Editing a minibinder against a thioredoxin family protein

The target is a thioredoxin family protein from a Flavobacteriaceae bacterium, shown here as a sequence that may be a single domain of it.

Target sequence: MARFGDLIDIEVPVLLEFYIEQDEISNTMYPVLKDVANALGKKAKVIKIDLEKNNKLAEALRIKGAPTLMIYKRGEMKWRQSGDEDANSLIDRLKDFCEN

Starting binder, 90 residues: MILVKELEIKRSKQIDGMVFLLENLTDPEPRYGSENSLRLKIPGSDVIVQVPFGSKSNIVKILSPTPITKEDREKVERLVDKFKEEVLAR

The target's site combines helical residues F4, G5, I8, K56, L57, E59, A60 and L61 with strand residue E76 and loop residues R3, D9, R62, R74 and G75. The binder meets it mainly through its first helix, with further contacts from loops and its C-terminal end. All structures and binding changes here come from computer predictions, and none has been measured. Each candidate is made from, and compared with, the template, meaning the best design so far. Edits are always in the binder.

1. Q: Does I15F/D16Y/R90Q improve predicted binding, or is it a liability? A: It's a large liability, and no reliable complex emerges. In the template, binder I15 rests on target F4 and L61, D16 hydrogen-bonds to the backbone of target F4 and G5, and R90 lies against target R3. Two aromatic rings may crowd the site, and tyrosine lacks aspartate's compact charged group, but the edits cannot be judged separately.

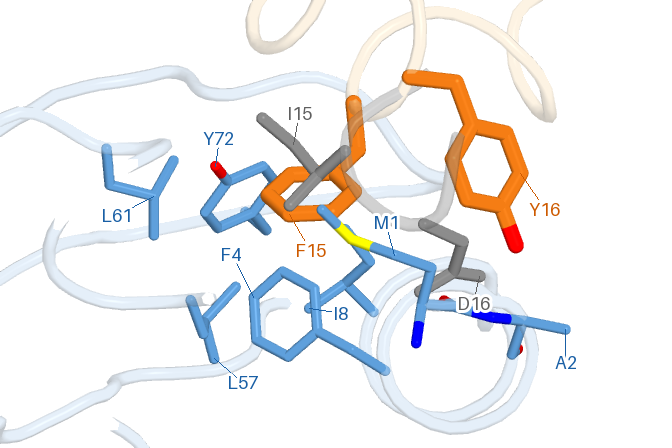
I15F and D16Y near target F4, I8, L57 and L61, with old side chains in gray, new ones in orange and target residues in blue. The close-ups each come from a single predicted structure, whose polar contacts are dashed; some don't hold up in repeat predictions, and the text doesn't count them.

2. Q: Does K10E/R11Y/D16P/F53W make the binder stick better in the model? A: No, predicted binding is far worse, with no dependable placement. Binder K10 forms a salt bridge with target D9, which glutamate would turn into a meeting of like charges. Proline cannot reproduce D16's hydrogen bonds and may distort the first helix. The candidate also alters R11, beside target E76, and loop residue F53, beside target R62.

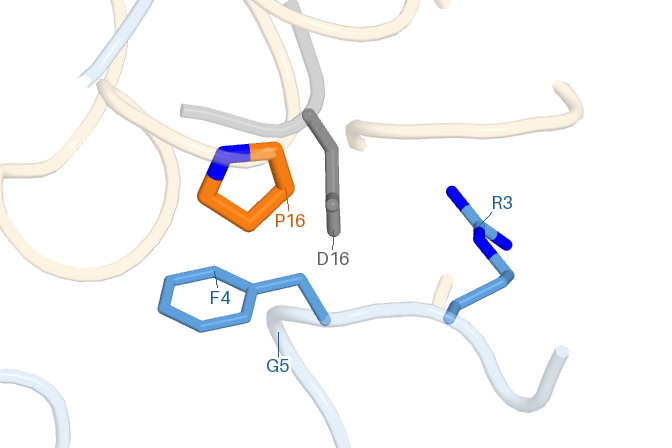
D16P beside target R3, F4 and G5.

3. Q: How does R11N/S12A/I15N/Y32I rate as a change to predicted binding? A: Very harmful, most likely, and the binder's position becomes uncertain. Asparagine at 15 would put a polar amide against the hydrophobic target pair F4 and L61, a plausible cost. Also removed are R11's charge near target E76, S12's hydrogen bond to target D9 and Y32's hydrogen bond to the backbone of target E59.

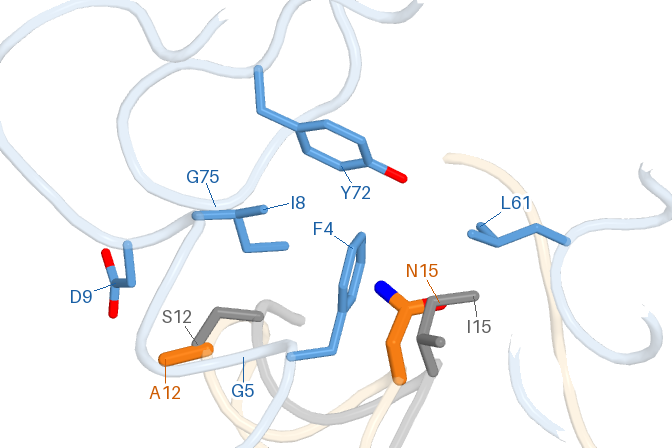
I15N and S12A, laid onto the earlier design's pose, near target F4, D9, L61 and G75.

4. Q: Is the S12H/L22K/Y32T/R90E variant predicted to hold on as well as before? A: No, it holds on far less well and finds no convincing pose. Binder L22 lies across target E59 and A60, where lysine may be a poorer nonpolar cover. Histidine adds bulk by target D9, and threonine shortens the reach toward target E59 and R62. Glutamate at 90 could in principle attract target R3, but any benefit is hidden.

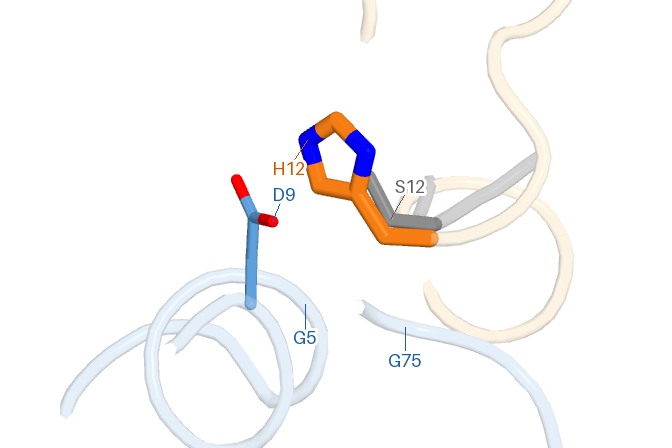
S12H beside target G5, D9 and G75.

5. Q: Does P30W/I42L/A89S make the modelled association less stable? A: No, it is predicted to become more stable. Binder P30, in the second strand, only grazes target E59, whereas W30 spreads over E59, A60 and R62. A broad ring suits alanine and the long stems of charged side chains, making it the likeliest contributor, though it is not tested alone. Loop positions 42 and 89 make no steady contact before or after. Elsewhere, the backbone of binder V87 gains a hydrogen bond to target R3, and binder K13 comes near that like charge. All three edits enter the template.

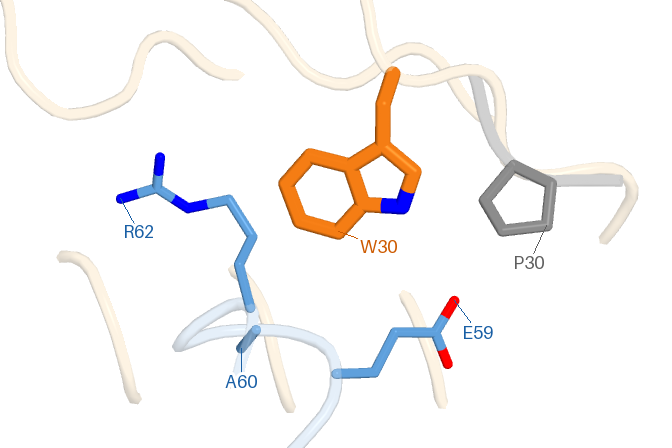
P30W against target E59, A60 and R62, with the old binder laid onto the new pose.

6. Q: Is P28K a predicted improvement, or a liability? A: Neither; it's about neutral. The binder's loop proline scarcely reaches target E59, while lysine lies against it and forms a salt bridge. Perhaps the cost of shedding water and ordering a flexible side chain cancels the attraction. The template keeps P28.

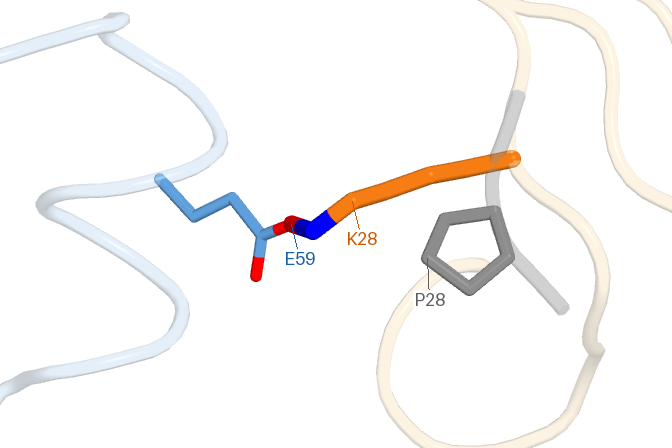
P28K beside target E59.

7. Q: Would you expect R11K/W30R/R90F to make the binder stick better? A: No, predicted binding falls sharply, leaving no trustworthy pose. Arginine at 30 replaces the ring covering target E59, A60 and R62, and could repel R62. Binder R11 only brushes target G75 in this template, and R90F removes a like charge beside target R3, so position 30 is a reasonable but unproven suspect.

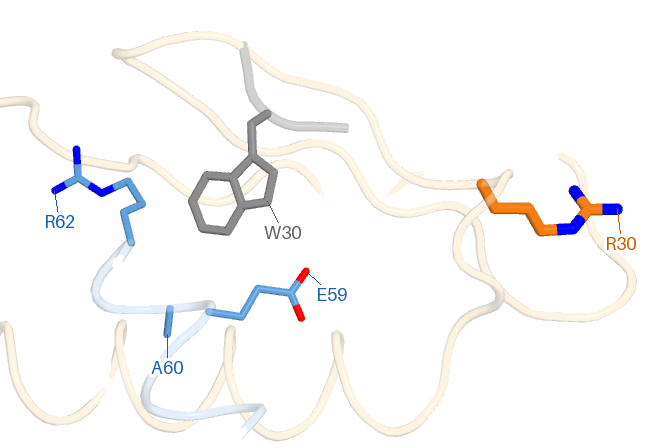
W30R, laid onto the earlier design's pose, by target E59, A60 and R62.

8. Q: How would you rate L22W/W30K/V87Q/R90A for predicted binding? A: Strongly harmful, most likely, with no reliable complex to inspect. Binder L22 and W30 both touch target E59 and A60, so enlarging one while making the other slim and charged may spoil their shared fit. Binder V87 bonds to target R3 through its backbone, which glutamine retains, while R90A trims a side chain touching R3.

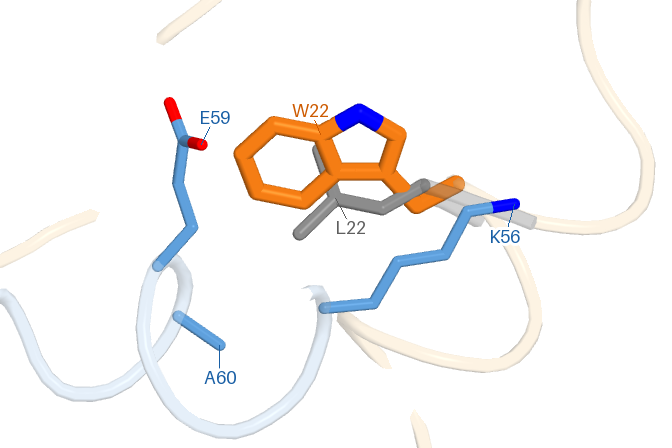
L22W near target K56, E59 and A60.

9. Q: Does the S12G/E23N/Y32F/F53Y variant still hold onto the target as well in the model? A: No, its predicted hold is far weaker. Glycine at 12 loses the hydrogen bond and packing with target D9, merely skims target G5, and may loosen the binder's helix. N23 hardly reaches target K56, which E23 lies against. F32 loses a faint touch on target R62, while Y53 keeps its contact there. The unedited binder W30 also comes away from target A60 and R62, suggesting a wider loss of fit.

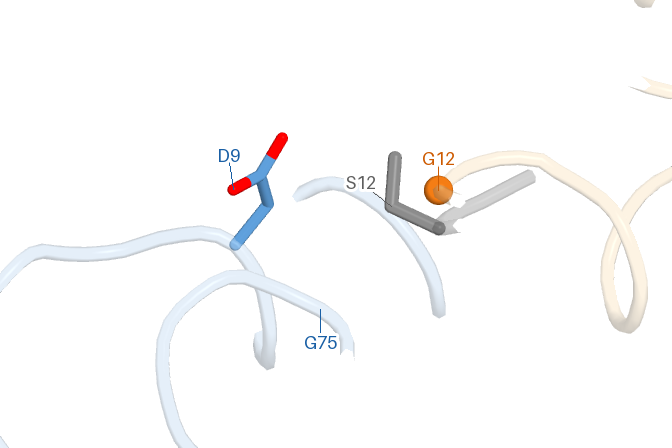
S12G near target D9 and G75.

10. Q: Does D16N make the predicted association less stable? A: Yes, much less stable. Binder D16 hydrogen-bonds to the backbone of target F4 and G5, but N16 keeps only the bond to G5. The pose shifts, and binder V87 and R90 lose their contacts with target R3. Target F4 and G5 begin a helix, where exposed backbone NH groups welcome a negative charge. Since asparagine is nearly the same size, this lone edit suggests that aspartate's charge and paired acceptor oxygens are what count.

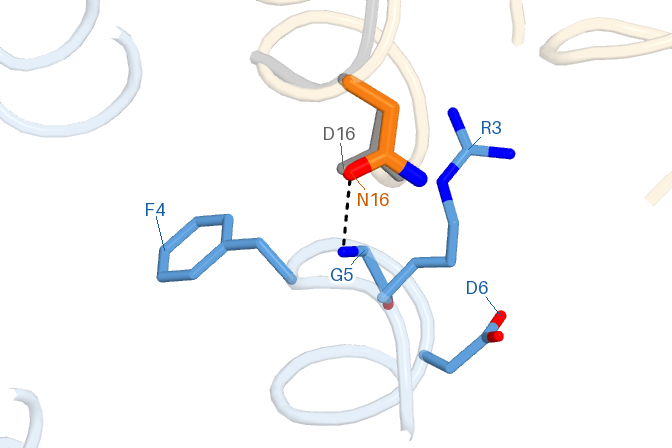
D16N beside target R3, F4, G5 and D6.

11. Q: Does L40G help predicted binding, or is it a liability? A: It improves predicted binding and joins the template. Position 40, in the binder's third strand, has no steady target contact as either leucine or glycine. The backbone of binder S89 gains a hydrogen bond to target R3, so a subtle adjustment of the fold is possible, but the contacts do not explain how this edit helps.

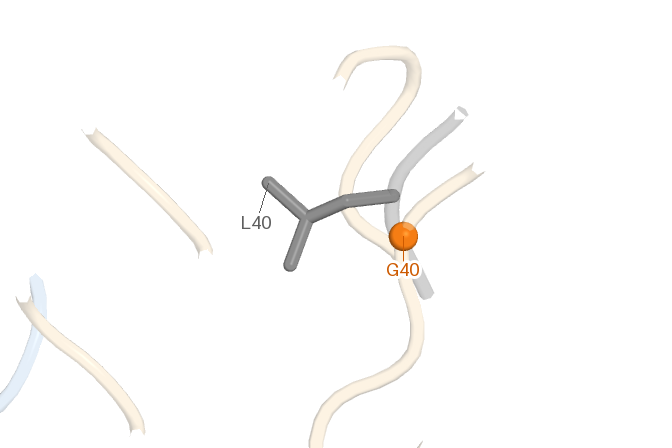
L40G, with no target residue close enough to be drawn.

12. Q: In your view, does I15V make the modelled binder stick better? A: No, predicted binding stays roughly where it was. Valine is one carbon smaller than isoleucine and still sits on target F4 and L61. That patch apparently accepts either branched hydrophobic side chain. The template retains I15.

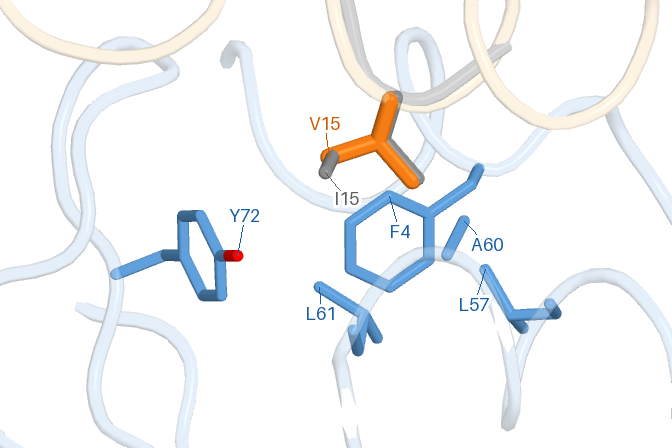
I15V among target F4, L57, A60, L61 and Y72.

13. Q: What is the predicted verdict on I15G/M18F/L22Q? A: Very harmful, most likely, and the model cannot settle on a pose. Glycine strips away the side chain touching target F4 and L61, and glutamine makes the contact with target E59 and A60 more polar. Phenylalanine replaces flexible binder M18, next to target A60, with a rigid ring. Together they probably disrupt the first helix's hydrophobic face.

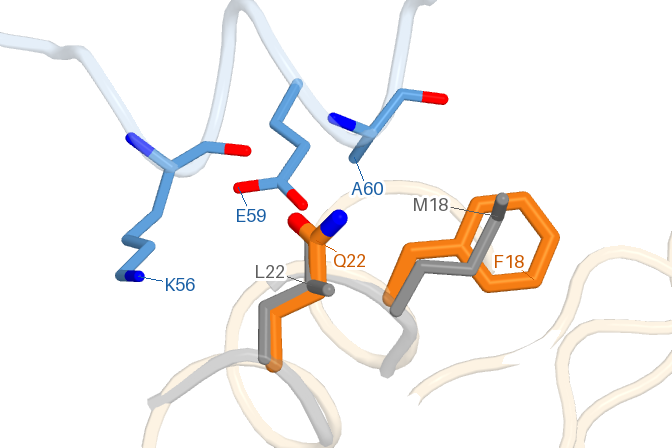
L22Q and M18F, laid onto the earlier design's pose, near target K56, E59 and A60.

14. Q: Is the S12L/I15Y/L22M/W30D variant expected to hold on as well as the template? A: No, it is predicted to hold far less well, despite several new contacts. Binder L12 adds target G5 but loses the hydrogen bond to target D9, Y15 adds target A60, and M22 adds target K56. D30 trades tryptophan's broad packing for a salt bridge with target R62. Meanwhile, binder R11 loses its packing and salt bridge with target E76, and binder Y32 its hydrogen bond to R62. The additions seem not to repay these losses.

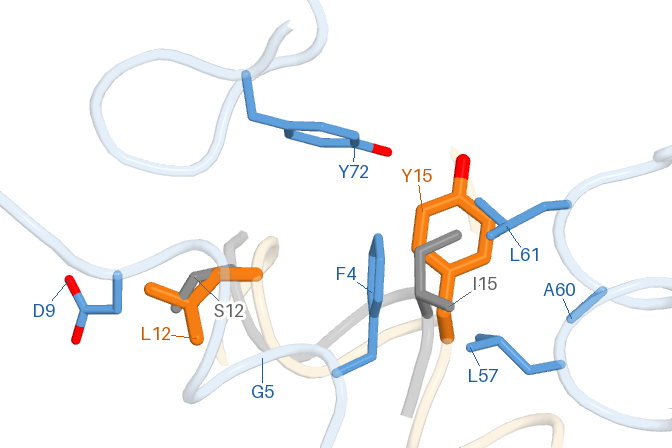
I15Y and S12L near target F4, G5, D9, A60 and L61.

15. Q: Does V19F/W30Y/E86Y/S89Q destabilize the modelled association? A: Yes, it is predicted to be far less stable, with no credible placement. Binder V19 fits against target K56 and L57, where phenylalanine may be too large. Tyrosine at 30 remains aromatic but offers less surface to target E59, A60 and R62. Binder E86 and S89 bond to target R3 through their backbones, so the effect of changing their side chains is unclear.

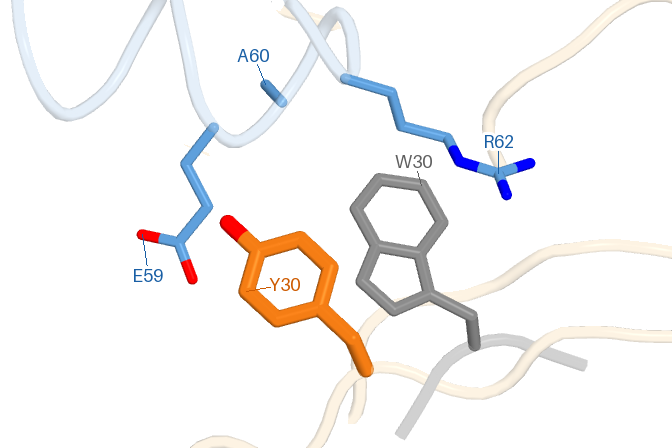
W30Y by target E59, A60 and R62.

16. Q: Does I15T/V19I/L22E/F53L improve binding in the model, or is it a liability? A: It's a major predicted liability, and no firm pose results. Threonine resembles the tolerated valine in shape but brings a hydroxyl to target F4 and L61. Glutamate at 22 could repel target E59. V19I adds bulk by target K56 and L57, and F53L alters a marginal contact with target R62. The two polar replacements seem the likelier culprits.

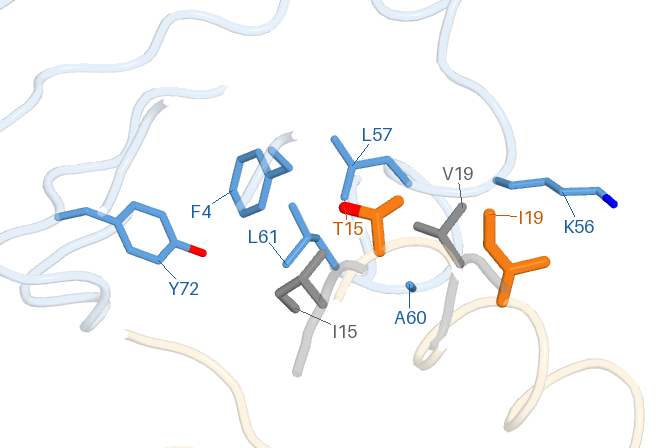
I15T and V19I near target F4, K56, L57 and L61.

17. Q: Would you expect K10R/S12V/K13Q/Y32F to make the binder stick better? A: Yes, it improves predicted binding. Binder R10 preserves the salt bridge with target D9, and V12 still packs there without serine's hydrogen bond. Q13 has no steady contact, giving up a salt bridge with target D6 but also a like-charge encounter with target R3. F32 loses a hydrogen bond to target R62 and just grazes it. Relieved repulsion or a snugger fit at 12 may outweigh the lost bonds, though no edit is isolated. All four are carried forward.

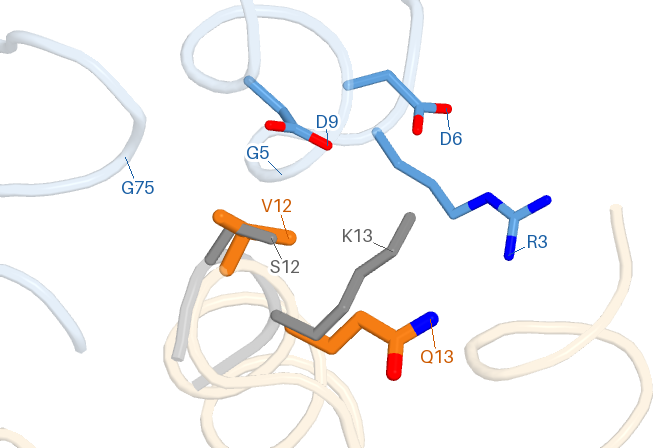
S12V and K13Q near target R3, G5, D6 and D9.

18. Q: How does V19W/L88W/S89E rate for predicted binding? A: Severely harmful, most likely, with the binder left without a reliable position. Tryptophan at 19 may overfill the space by target K56 and L57, consistent with the other candidates that enlarge this residue. Binder L88 only brushes target R3 and S89 bonds to it through the backbone, but added bulk or charge could also unsettle this end of the chain.

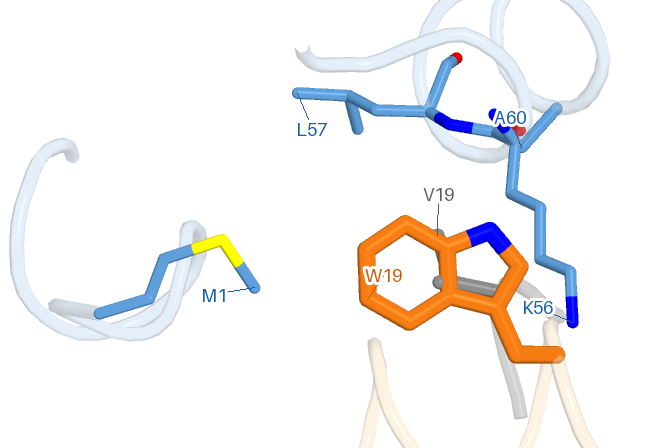
V19W near target M1, K56, L57 and A60.

The best design overall is candidate 17, which carries K10R/S12V/K13Q/P30W/Y32F/L40G/I42L/A89S. It is predicted to bind far better than the start, with a confidently modelled interface.

Final sequence: MILVKELEIRRVQQIDGMVFLLENLTDPEWRFGSENSLRGKLPGSDVIVQVPFGSKSNIVKILSPTPITKEDREKVERLVDKFKEEVLSR

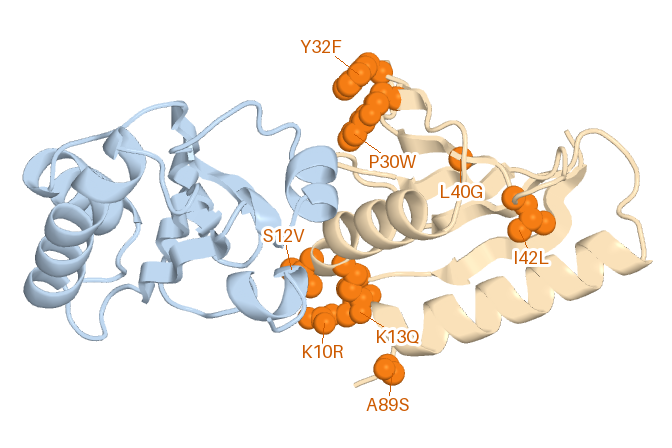
The whole final complex, with the target pale blue, the binder pale orange and side chains that differ from the start as orange spheres.

What does this target want from a binder? The predictions favor aspartate at binder position 16, bonded to the backbone of target F4 and G5; even asparagine is a poor substitute. Around it they favor a compact hydrophobic helix face: isoleucine or valine at 15 on target F4 and L61, valine at 19 on target K56 and L57, and leucine at 22 on target K56, E59 and A60. Tryptophan at 30 extends that cover to target R62.

At the edges, the favored design pairs binder R10 with target D9, and binder R11 with target E76 and the backbone of R74 and G75. Binder V12 rests on target D9 and binder E23 on target K56, while the backbones of binder residues 86, 87 and 89 hold target R3.

The predictions argue against aromatic or polar residues at 15, larger ones at 19, and replacing L22 or W30, although those warnings all rest on combined edits. They also suggest that an extra salt bridge need not help, and that a position away from the interface, such as 40, can still matter.